# Mutations in a minibinder against a Bacteroidales 8-oxo-dGTP diphosphatase

A helical methionine lies at the heart of this site on 8-oxo-dGTP diphosphatase from a Bacteroidales bacterium, among largely nonpolar neighbours. The binder is an 83-residue helical miniprotein. Every structure and outcome here is a prediction, and none rests on binding measurements.

Target sequence: MSAILRVTCAVIYDQGRVFAARRGPSGQQALKWEFPGGKIEAGETEEECLHRELAEELQMKVHIIARLQSFVHDYPGFTIELLPFFCRLLKPGHLALEHTNTGWFTPVELMGLDWAEADVALMEYVVMGLL

Starting binder sequence: MSDREKDEFIEKLLRALADPNGFEEALRLLRELREKGKLPDIFEEEFDRRFVAKIRRDYPHLLDPDSGFVGKMSRVIKRIRKE

This is the structural model for those sequences.
């Protein structure tokens, strides 16, 4: 039986663009693009986790508009369950504390990024919603 | 690309992407654009705007999640970037 990691993430929208962040140079899926977020800690709700991770990683505050459908991806030895939230940024700006790159991307740009494997299905879902 | 060139390319690309057997044609079109030094144009905001508008107007069936359109386009872009 594989371990299941429950990971929140933010789909942050602004004027036809969506925020994405590029992972650091070490570890599995190094230098791949992702929707920012992180693993739920004991005693946290999904929304508490999302806000904590965005503050820690990017110094972002968001308004959650909706919870999107979950996406499951199997890696060797473990499974990711992505728990995405559609959001808007409350104040412009951010500070990437853990990511090597960040950006705001149009649908065609999103399709061209080198996504982490667990994020591909969510990216496809998000792009479909922007079209 | 000029506006006319963008519209003509977008039509060809969407026709290929809408075809279940059109992956290699889509790739061929991007290769042609790269050979002209114009591949970066597909990432410009004006191209994206025209691309989306064309889908909504003439290829609305690609907006069906079961079409596989986004995945196919993503794979074509990844292939051309690795070449």
């Amino acid at each position: 039986m594989s371990a299941i990691l429950r990971v929140t993430c933010a789909v942050i929208y602004d004027q036809g663009r969506v925020f994405a962040a590029r992972r650091g140079p070490s570890g599995q899926q190094a230098l791949k693009w992702e929707f920012p977020g992180g693993k739920i800690e004991a005693g946290e709700t999904e929304e508490e986790c999302l806000h904590r991770e965005l503050a820690e990683e990017l110094q972002m505050k968001v308004h959650i508009i909706a919870r999107l459908q979950s996406f499951v991806h199997d890696y060797p030895g473990f499974t990711i369950e992505l728990l995405p939230f559609f959001c808007r940024l409350l104040k412009p700006g951010h500070l990437a504390l853990e990511h090597t790159n960040t950006g705001w991307f149009t649908p065609v740009e999103l399709m061209g990024l080198d996504w982490a494997e667990a994020d591909v299905a969510l990216m496809e879902y998000v792009v479909m919603g922007l079209l | 690309m000029s506006d006319r060139e963008k519209d003509e390319f977008i039509e060809k690309l969407l026709r290929a992407l809408a075809d279940p057997n059109g992956f290699e044609e889509a790739l061929r079109l991007l290769r042609e654009l790269r050979e002209k030094g114009k591949l970066p144009d597909i990432f410009e905001e004006e191209f994206d705007r025209r691309f989306v508008a064309k889908i909504r107007r003439d290829y609305p069936h690609l907006l069906d999640p079961d079409s596989g359109f986004v995945g196919k386009m993503s794979r074509v872009i990844k292939r051309i970037r690795k070449e």

That methionine, target Met111, meets Val70, Met73, Ser74 and Ile77 of binder helix 5, while binder helix 4 reaches target Thr106, Val108 and Leu131. Throughout, Arg17 and residues numbered above 100 belong to the target, and all others to the binder. Each variant is built from and compared with the incumbent, the best design so far.

## Aspartate 48 to asparagine and valine 52 to lysine

Both mutations lie in helix 4, where Asp48 hydrogen-bonds to target Thr106 and the Val108 backbone, and Val52 rests against Leu131. Predicted affinity rises, and the variant becomes the incumbent.

Asn48 keeps those hydrogen bonds without the charge. Lys52 still touches Leu131 and adds a bond to the Leu130 backbone, probably because it combines a nonpolar stem with a donor at its tip. This comparison cannot divide the credit.

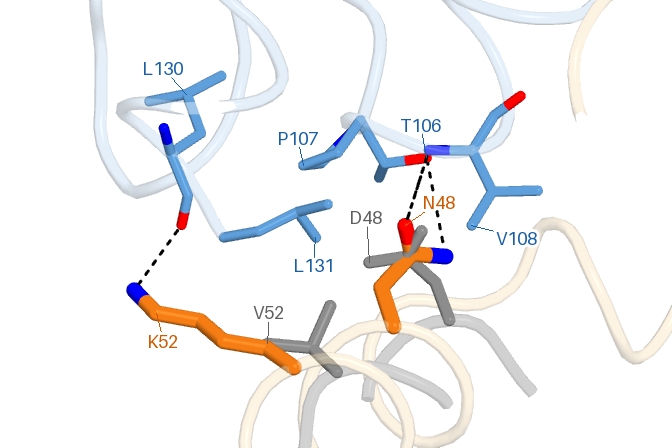
Aspartate 48 to asparagine and valine 52 to lysine, with old side chains gray, new ones orange, and target residues including Thr106, Val108, Leu130 and Leu131 blue. The close-ups each come from a single predicted structure, whose polar contacts are dashed; a bond that most other predictions lack is treated as absent in the text.

## Phenylalanine 51 to leucine

Leucine replaces a helix 4 ring that leans on target Val108. Predicted affinity increases greatly, and Leu51 joins Asn48 and Lys52 in the incumbent.

Leu51 only grazes Val108, while Val70 regains a contact with target Met128. Direct contacts hardly explain so large a gain, although a smaller side chain may let the helices settle better against the target.

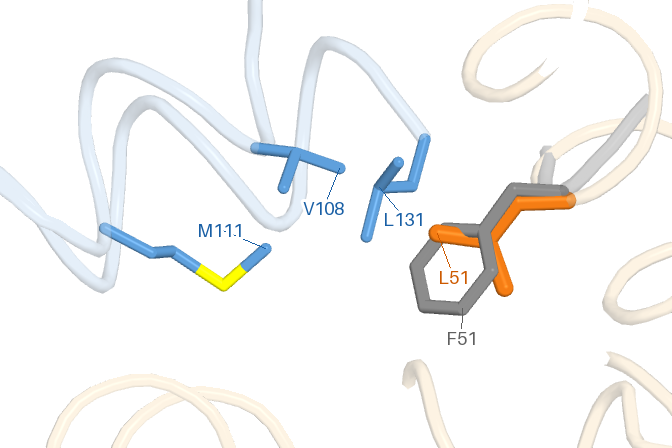
Phenylalanine 51 to leucine, beside target Val108, Met111 and Leu131.

## Serine 74 to alanine and lysine 78 to arginine

In helix 5, Ser74 touches target Met111 and hydrogen-bonds to its backbone, while Lys78 lies against Gly112. Predicted affinity is essentially unchanged, and the incumbent stays.

Ala74 keeps the Met111 contact without the hydrogen bond, and Arg78 adds a salt bridge to target Asp114. The loss and gain may cancel, or both may be minor.

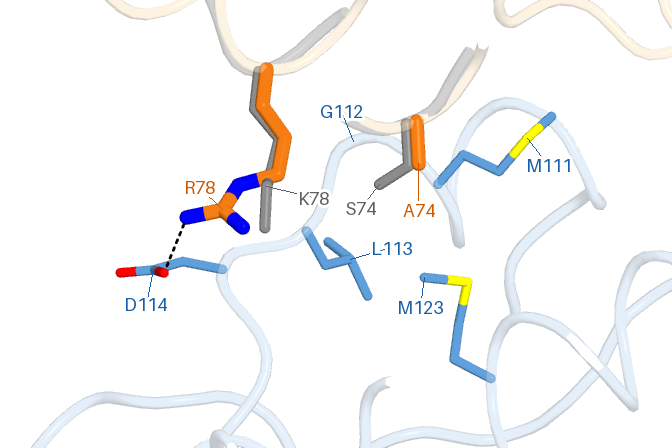
Serine 74 to alanine and lysine 78 to arginine, with target Met111, Gly112 and Asp114.

## Phenylalanine 69 to histidine and serine 74 to alanine

Removal of the Ser74 hydroxyl, which bonds to target Met111, now accompanies mutation of Phe69, a helix 5 residue that brushes Leu131. Predicted affinity falls sharply.

His69 makes no stable target contact, Val70 loses Met111 and Pro65 loses Met128, although Lys78 gains a salt bridge to Asp114. Since Ala74 is tolerated alongside Arg78, suspicion falls on the more polar histidine, which may disturb the binder's own packing.

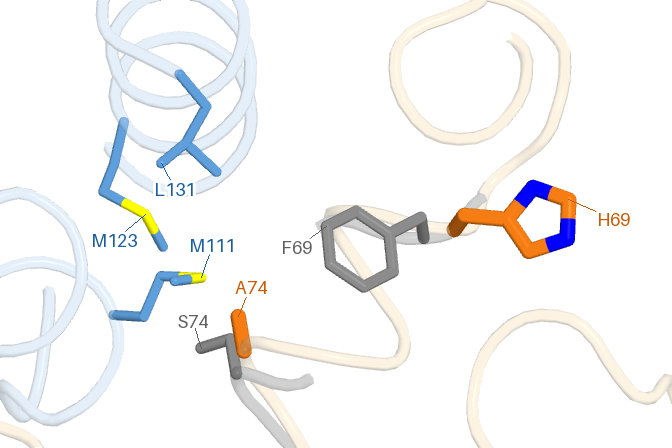
Phenylalanine 69 to histidine and serine 74 to alanine, with target Met111, Met123 and Leu131.

## Lysine 52 to leucine

Lys52 of helix 4 touches target Leu131 and bonds to the Leu130 backbone. Leucine here is predicted to impair binding severely.

The Leu131 contact survives, but the hydrogen bond is gone and Asn48 no longer packs against Thr106. Nonpolar contact alone appears insufficient at this position.

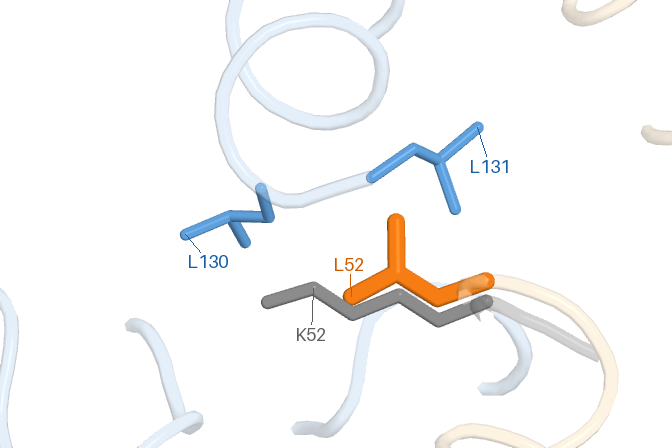
Lysine 52 to leucine, next to target Leu130 and Leu131.

## Serine 74 to leucine

Leucine takes the place of the helix 5 serine bonded to the target Met111 backbone. A large decrease in predicted affinity follows.

The binder cannot be placed reliably, so its new contacts are unknown. A plausible reading is that helix 5 approaches the target too closely here to accommodate leucine.

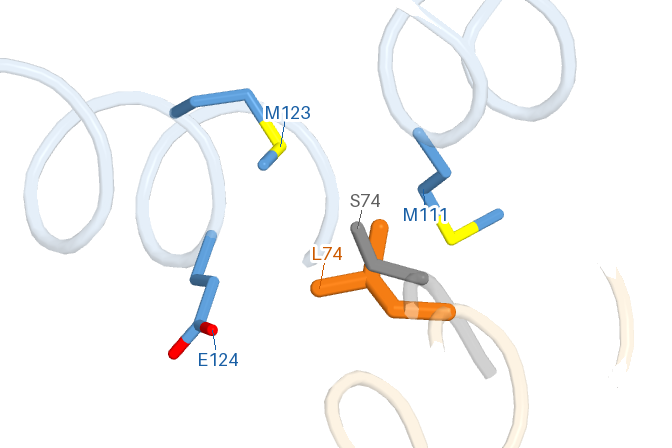
Serine 74 to leucine, with target Met111, Met123 and Glu124.

## Arginine 56 to tyrosine and arginine 81 to methionine

These arginines hydrogen-bond to the target backbone, Arg56 from helix 4 at Leu131 and Arg81 from helix 5 at Gly112. With both replaced, predicted affinity falls steeply.

Tyr56 retains the bond and packing at Leu131, whereas Met81 has no lasting target contact. Losing positive charge may matter, particularly near Leu131, where the target chain ends, but neither mutation is tested alone.

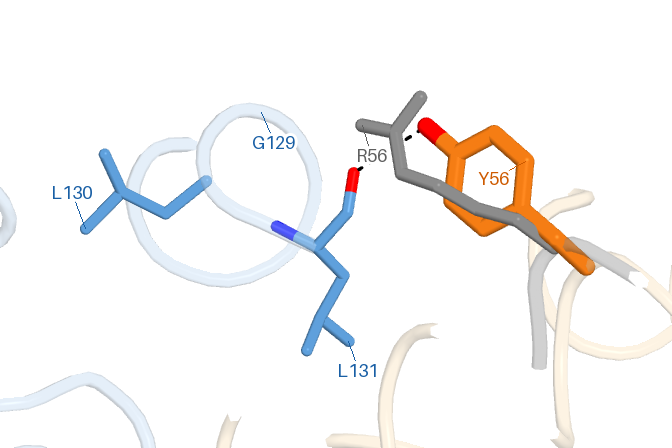
Arginine 56 to tyrosine, near target Gly129, Leu130 and Leu131.

## Glutamate 45 to alanine and serine 74 to glutamate

Glu45 in helix 4 forms a salt bridge with target Arg17, and Ser74 bonds to the Met111 backbone. The pair of mutations is predicted to impair binding greatly.

Ala45 cannot form the bridge. Glu74 reaches target Met111 and Met123 but loses the backbone bond and brings its negative charge close to Glu124. Lost attraction and new repulsion could each outweigh a fresh bond from Lys78 to the Leu113 backbone.

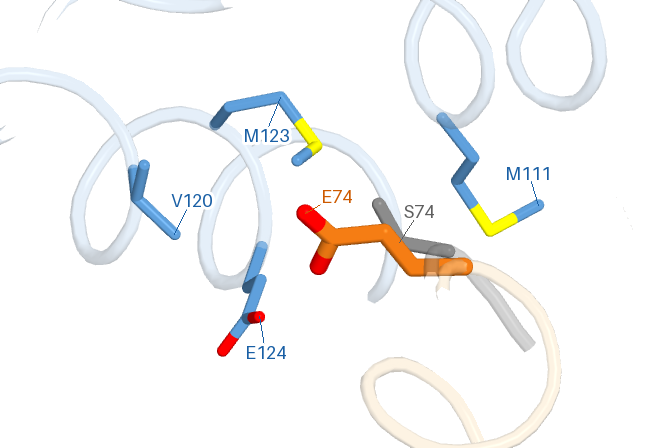
Serine 74 to glutamate, among target Met111, Val120, Met123 and Glu124.

## Methionine 73 to histidine and serine 74 to asparagine

These helix 5 neighbours both contact target Met111, and Met73 also covers Val108. Predicted affinity decreases markedly.

No dependable bound arrangement emerges. A polar ring probably suits this greasy patch less well than flexible methionine, and asparagine may crowd position 74, but their effects cannot be separated.

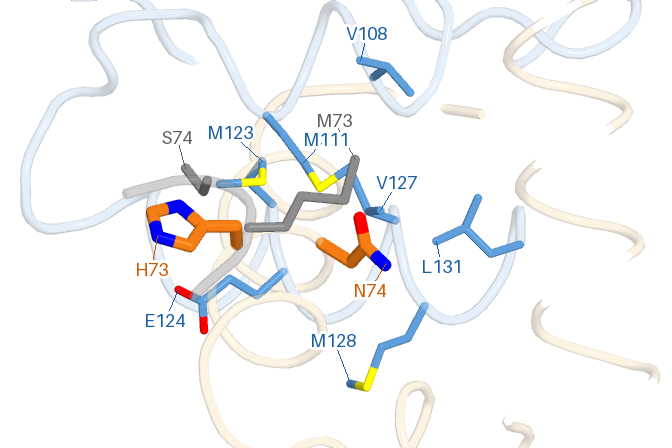
Methionine 73 to histidine and serine 74 to asparagine, laid onto the earlier design's pose near target Val108 and Met111.

## Phenylalanine 43 to serine and arginine 56 to glutamate

Phe43 of helix 3 lies over target Val108 and Glu109, while Arg56 touches and bonds to Leu131. For this variant, predicted affinity falls far below the incumbent's.

Neither new residue holds a target contact. Phe47 takes over from Ile42 against Val108, and binder Glu44 comes near the like-charged Glu109. Both edges of the interface seem to loosen.

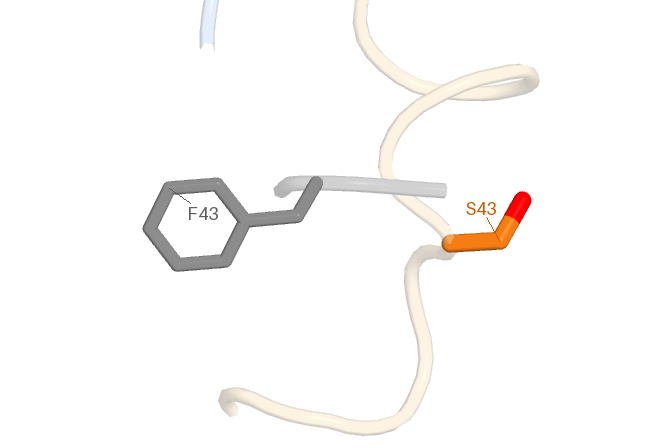
Phenylalanine 43 to serine, with the old binder laid onto the new pose and no target residue near enough to draw.

## Methionine 73 to leucine and isoleucine 77 to alanine

Within helix 5, Met73 contacts target Val108 and Met111, and Ile77 sits over Gly112. Together the mutations are predicted to impair binding substantially.

The binder's placement becomes uncertain. Both replacements are nonpolar but shorter, which suggests that reach and shape matter at one or both positions.

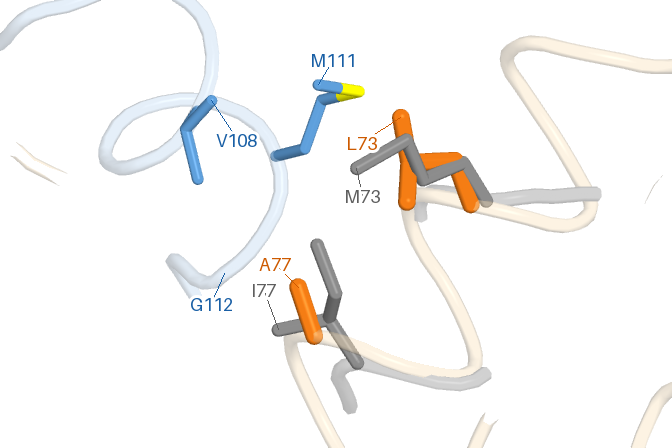
Methionine 73 to leucine and isoleucine 77 to alanine, with target Val108, Met111 and Gly112.

## Aspartate 64 to glutamate

This mutation lengthens a loop residue that only skims target Met128. Predicted affinity holds about level, so the incumbent is retained.

Glu64 is just as peripheral and carries the same charge, which probably explains the tolerance. Pro65 loses its Met128 contact at little apparent cost.

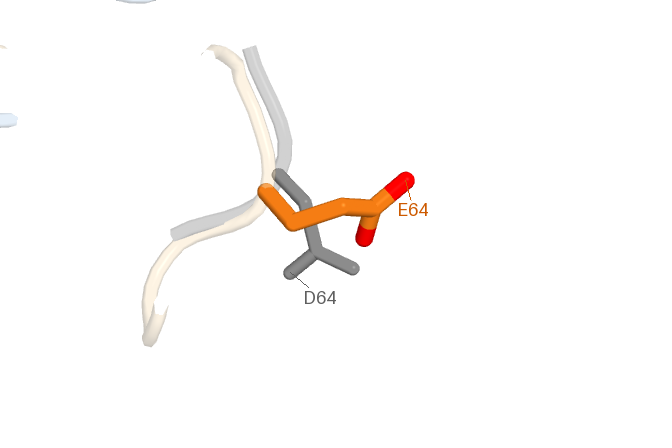
Aspartate 64 to glutamate, with no target residue close enough to show.

## Phenylalanine 43 to tyrosine and phenylalanine 69 to leucine

Phe43 covers target Val108 and Glu109, whereas Phe69 scarcely reaches Leu131. Predicted affinity decreases when both are changed.

Tyr43 keeps the ring contacts and adds a backbone hydrogen bond with Thr106, while Leu69 remains marginal. Elsewhere, Lys78 bonds to the Leu113 backbone and Pro65 leaves Met128. These contacts do not readily explain the decrease, which might arise within the binder.

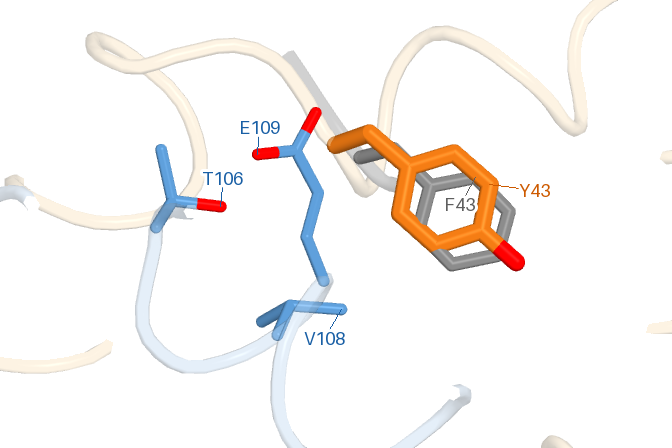
Phenylalanine 43 to tyrosine, beside target Thr106, Val108 and Glu109.

## Valine 70 to histidine

Val70 of helix 5 nestles among target Met111, Glu124, Val127 and Met128. With histidine there, predicted affinity falls heavily.

The complex has no trustworthy predicted geometry. A mostly nonpolar hollow that fits valine probably cannot take a larger, polar ring.

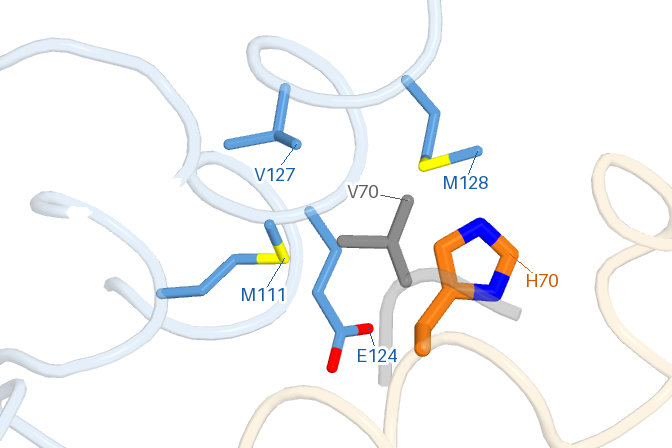
Valine 70 to histidine, among target Met111, Glu124, Val127 and Met128.

## Isoleucine 77 to arginine

Arginine replaces the helix 5 isoleucine that covers target Gly112. The mutation is predicted to impair binding strongly.

The bound position is left unresolved. Glycine offers a bare stretch of backbone, which a compact nonpolar side chain likely covers more easily than a long, charged one that needs water or a partner.

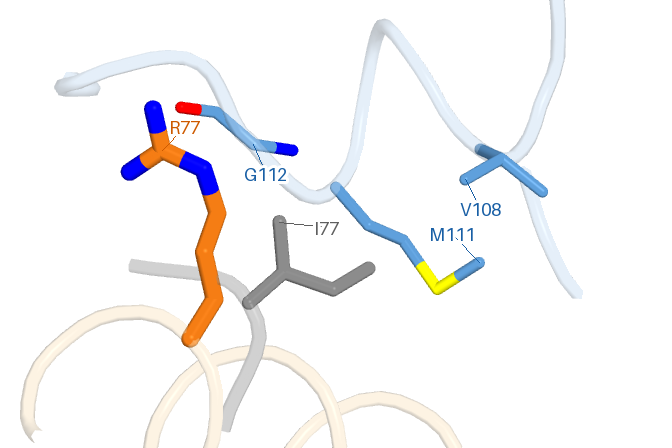
Isoleucine 77 to arginine, laid onto the earlier design's pose near target Val108, Met111 and Gly112.

## Leucine 51 to methionine

Leu51 in helix 4 makes only glancing contact with target Val108. On mutation to methionine, predicted affinity decreases sharply.

Met51 lightly touches Val108 and Leu131, and Asn48 loses its hydrogen bond to Thr106. As both phenylalanine and methionine fare much worse, leucine's branched shape may help to position the surrounding interface.

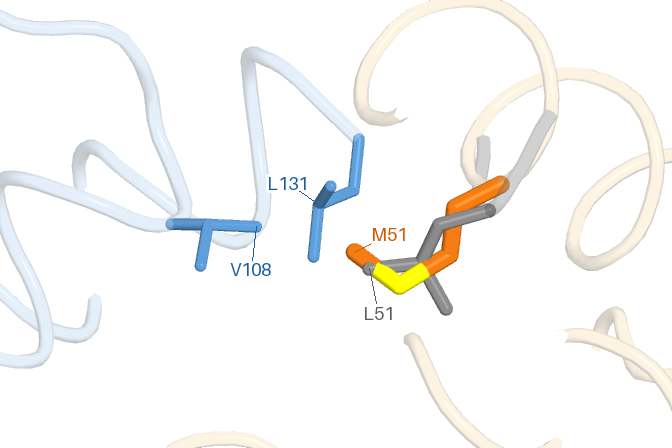
Leucine 51 to methionine, with target Val108 and Leu131.

## Arginine 81 to valine

Arg81, late in helix 5, bonds to the target Gly112 backbone. Valine leaves predicted affinity about the same and is not carried forward.

Val81 makes no persistent target contact, so the bond looks dispensable. This hints that Tyr56 drives the loss in the Tyr56 and Met81 variant, although methionine and valine need not behave alike.

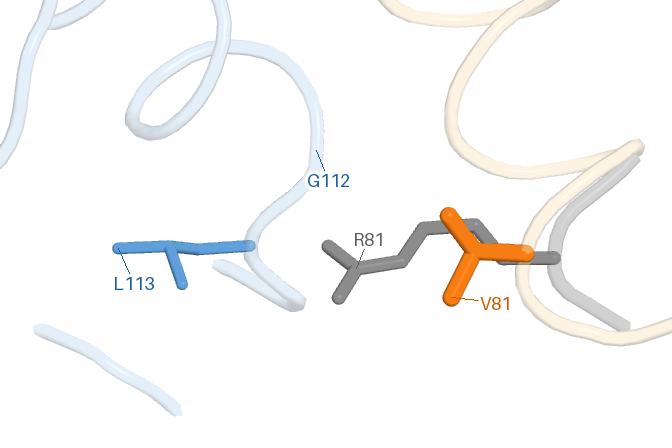
Arginine 81 to valine, near target Gly112 and Leu113.

## Asparagine 48 to aspartate

This mutation restores the starting residue in helix 4, where Asn48 bonds to target Thr106 and the Val108 backbone. Predicted affinity falls.

Asp48 loses those bonds and touches Pro107 instead, while Arg56 loses its packing against Leu131. Aspartate does make the bonds in the starting design, so the neutral amide's advantage may be a lower cost of shedding water at the interface.

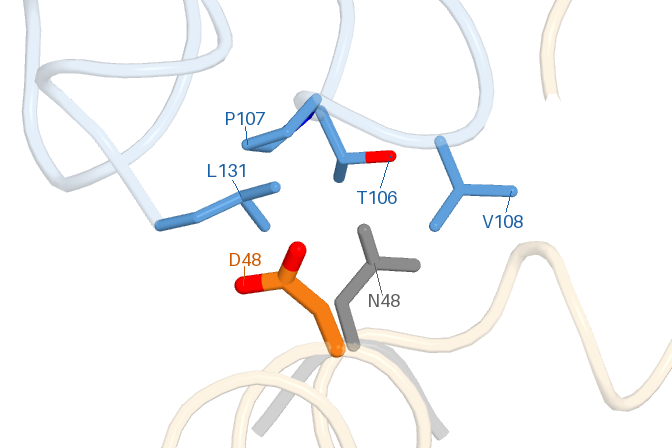
Asparagine 48 to aspartate, with target Thr106, Pro107, Val108 and Leu131.

## Valine 70 to asparagine and serine 74 to valine

In helix 5, Val70 fills the hollow beside target Met111, and Ser74 bonds to that residue's backbone. The variant is predicted to impair binding greatly.

Asn70 bonds to the Glu124 backbone but gives up Met111 and Val127. Val74 touches Met111 and Met123 without serine's hydrogen bond. Lost nonpolar contact at position 70 and added bulk at 74 may both contribute.

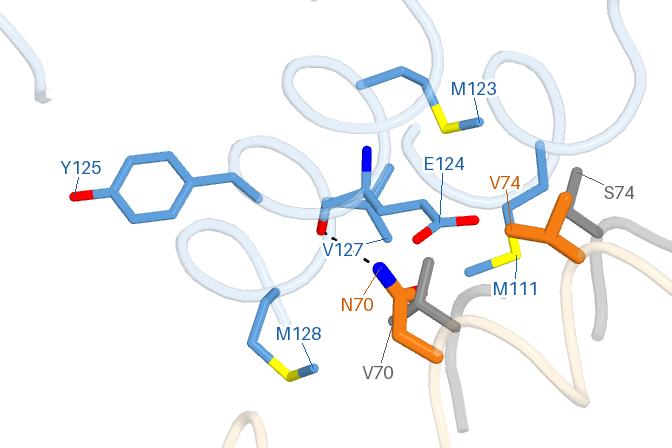
Valine 70 to asparagine and serine 74 to valine, with target Met111, Met123, Glu124, Val127 and Met128.

## The final design

The best design carries aspartate 48 to asparagine, phenylalanine 51 to leucine and valine 52 to lysine, all in helix 4. Its predicted affinity is far above that of the start, and its interface is modelled with confidence.

Final binder sequence: MSDREKDEFIEKLLRALADPNGFEEALRLLRELREKGKLPDIFEEEFNRRLKAKIRRDYPHLLDPDSGFVGKMSRVIKRIRKE

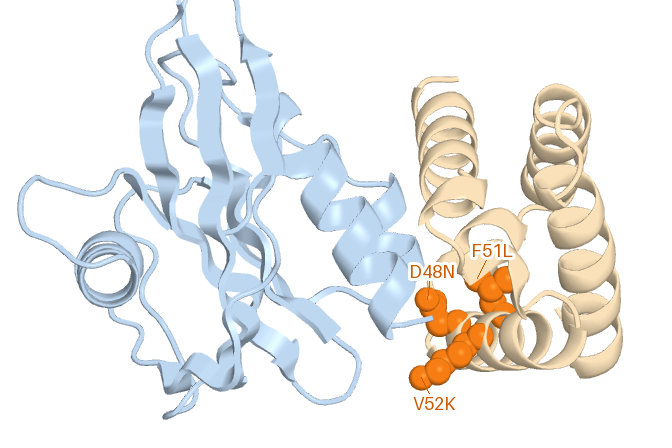
The final complex, with the target pale blue, the binder pale orange and side chains that differ from the start as orange spheres.

## What the target wants from a binder

The predictions favor a closely fitted nonpolar face over target Val108, Met111 and Gly112, with compact Val70, flexible Met73 and branched Ile77. Position 74 appears to need a small residue, serine or possibly alanine. Every variant with something larger there fares much worse, though only leucine is tested alone.

Around this centre, they favor neutral Asn48 against target Thr106 and the Val108 backbone, and Lys52 as a donor to the Leu130 backbone. Leucine is preferred at position 51 despite its slight target contact. Paired mutations give weaker support for keeping Phe43, Phe69, Arg56 at target Leu131, and Glu45 opposite target Arg17. Positions 64 and 81, and perhaps 78, allow some latitude.

The changes to avoid, on these predictions, are polar or charged residues in the central nonpolar patch, extra bulk at positions 70 and 74, and negative charge at position 48 or beside target Glu124.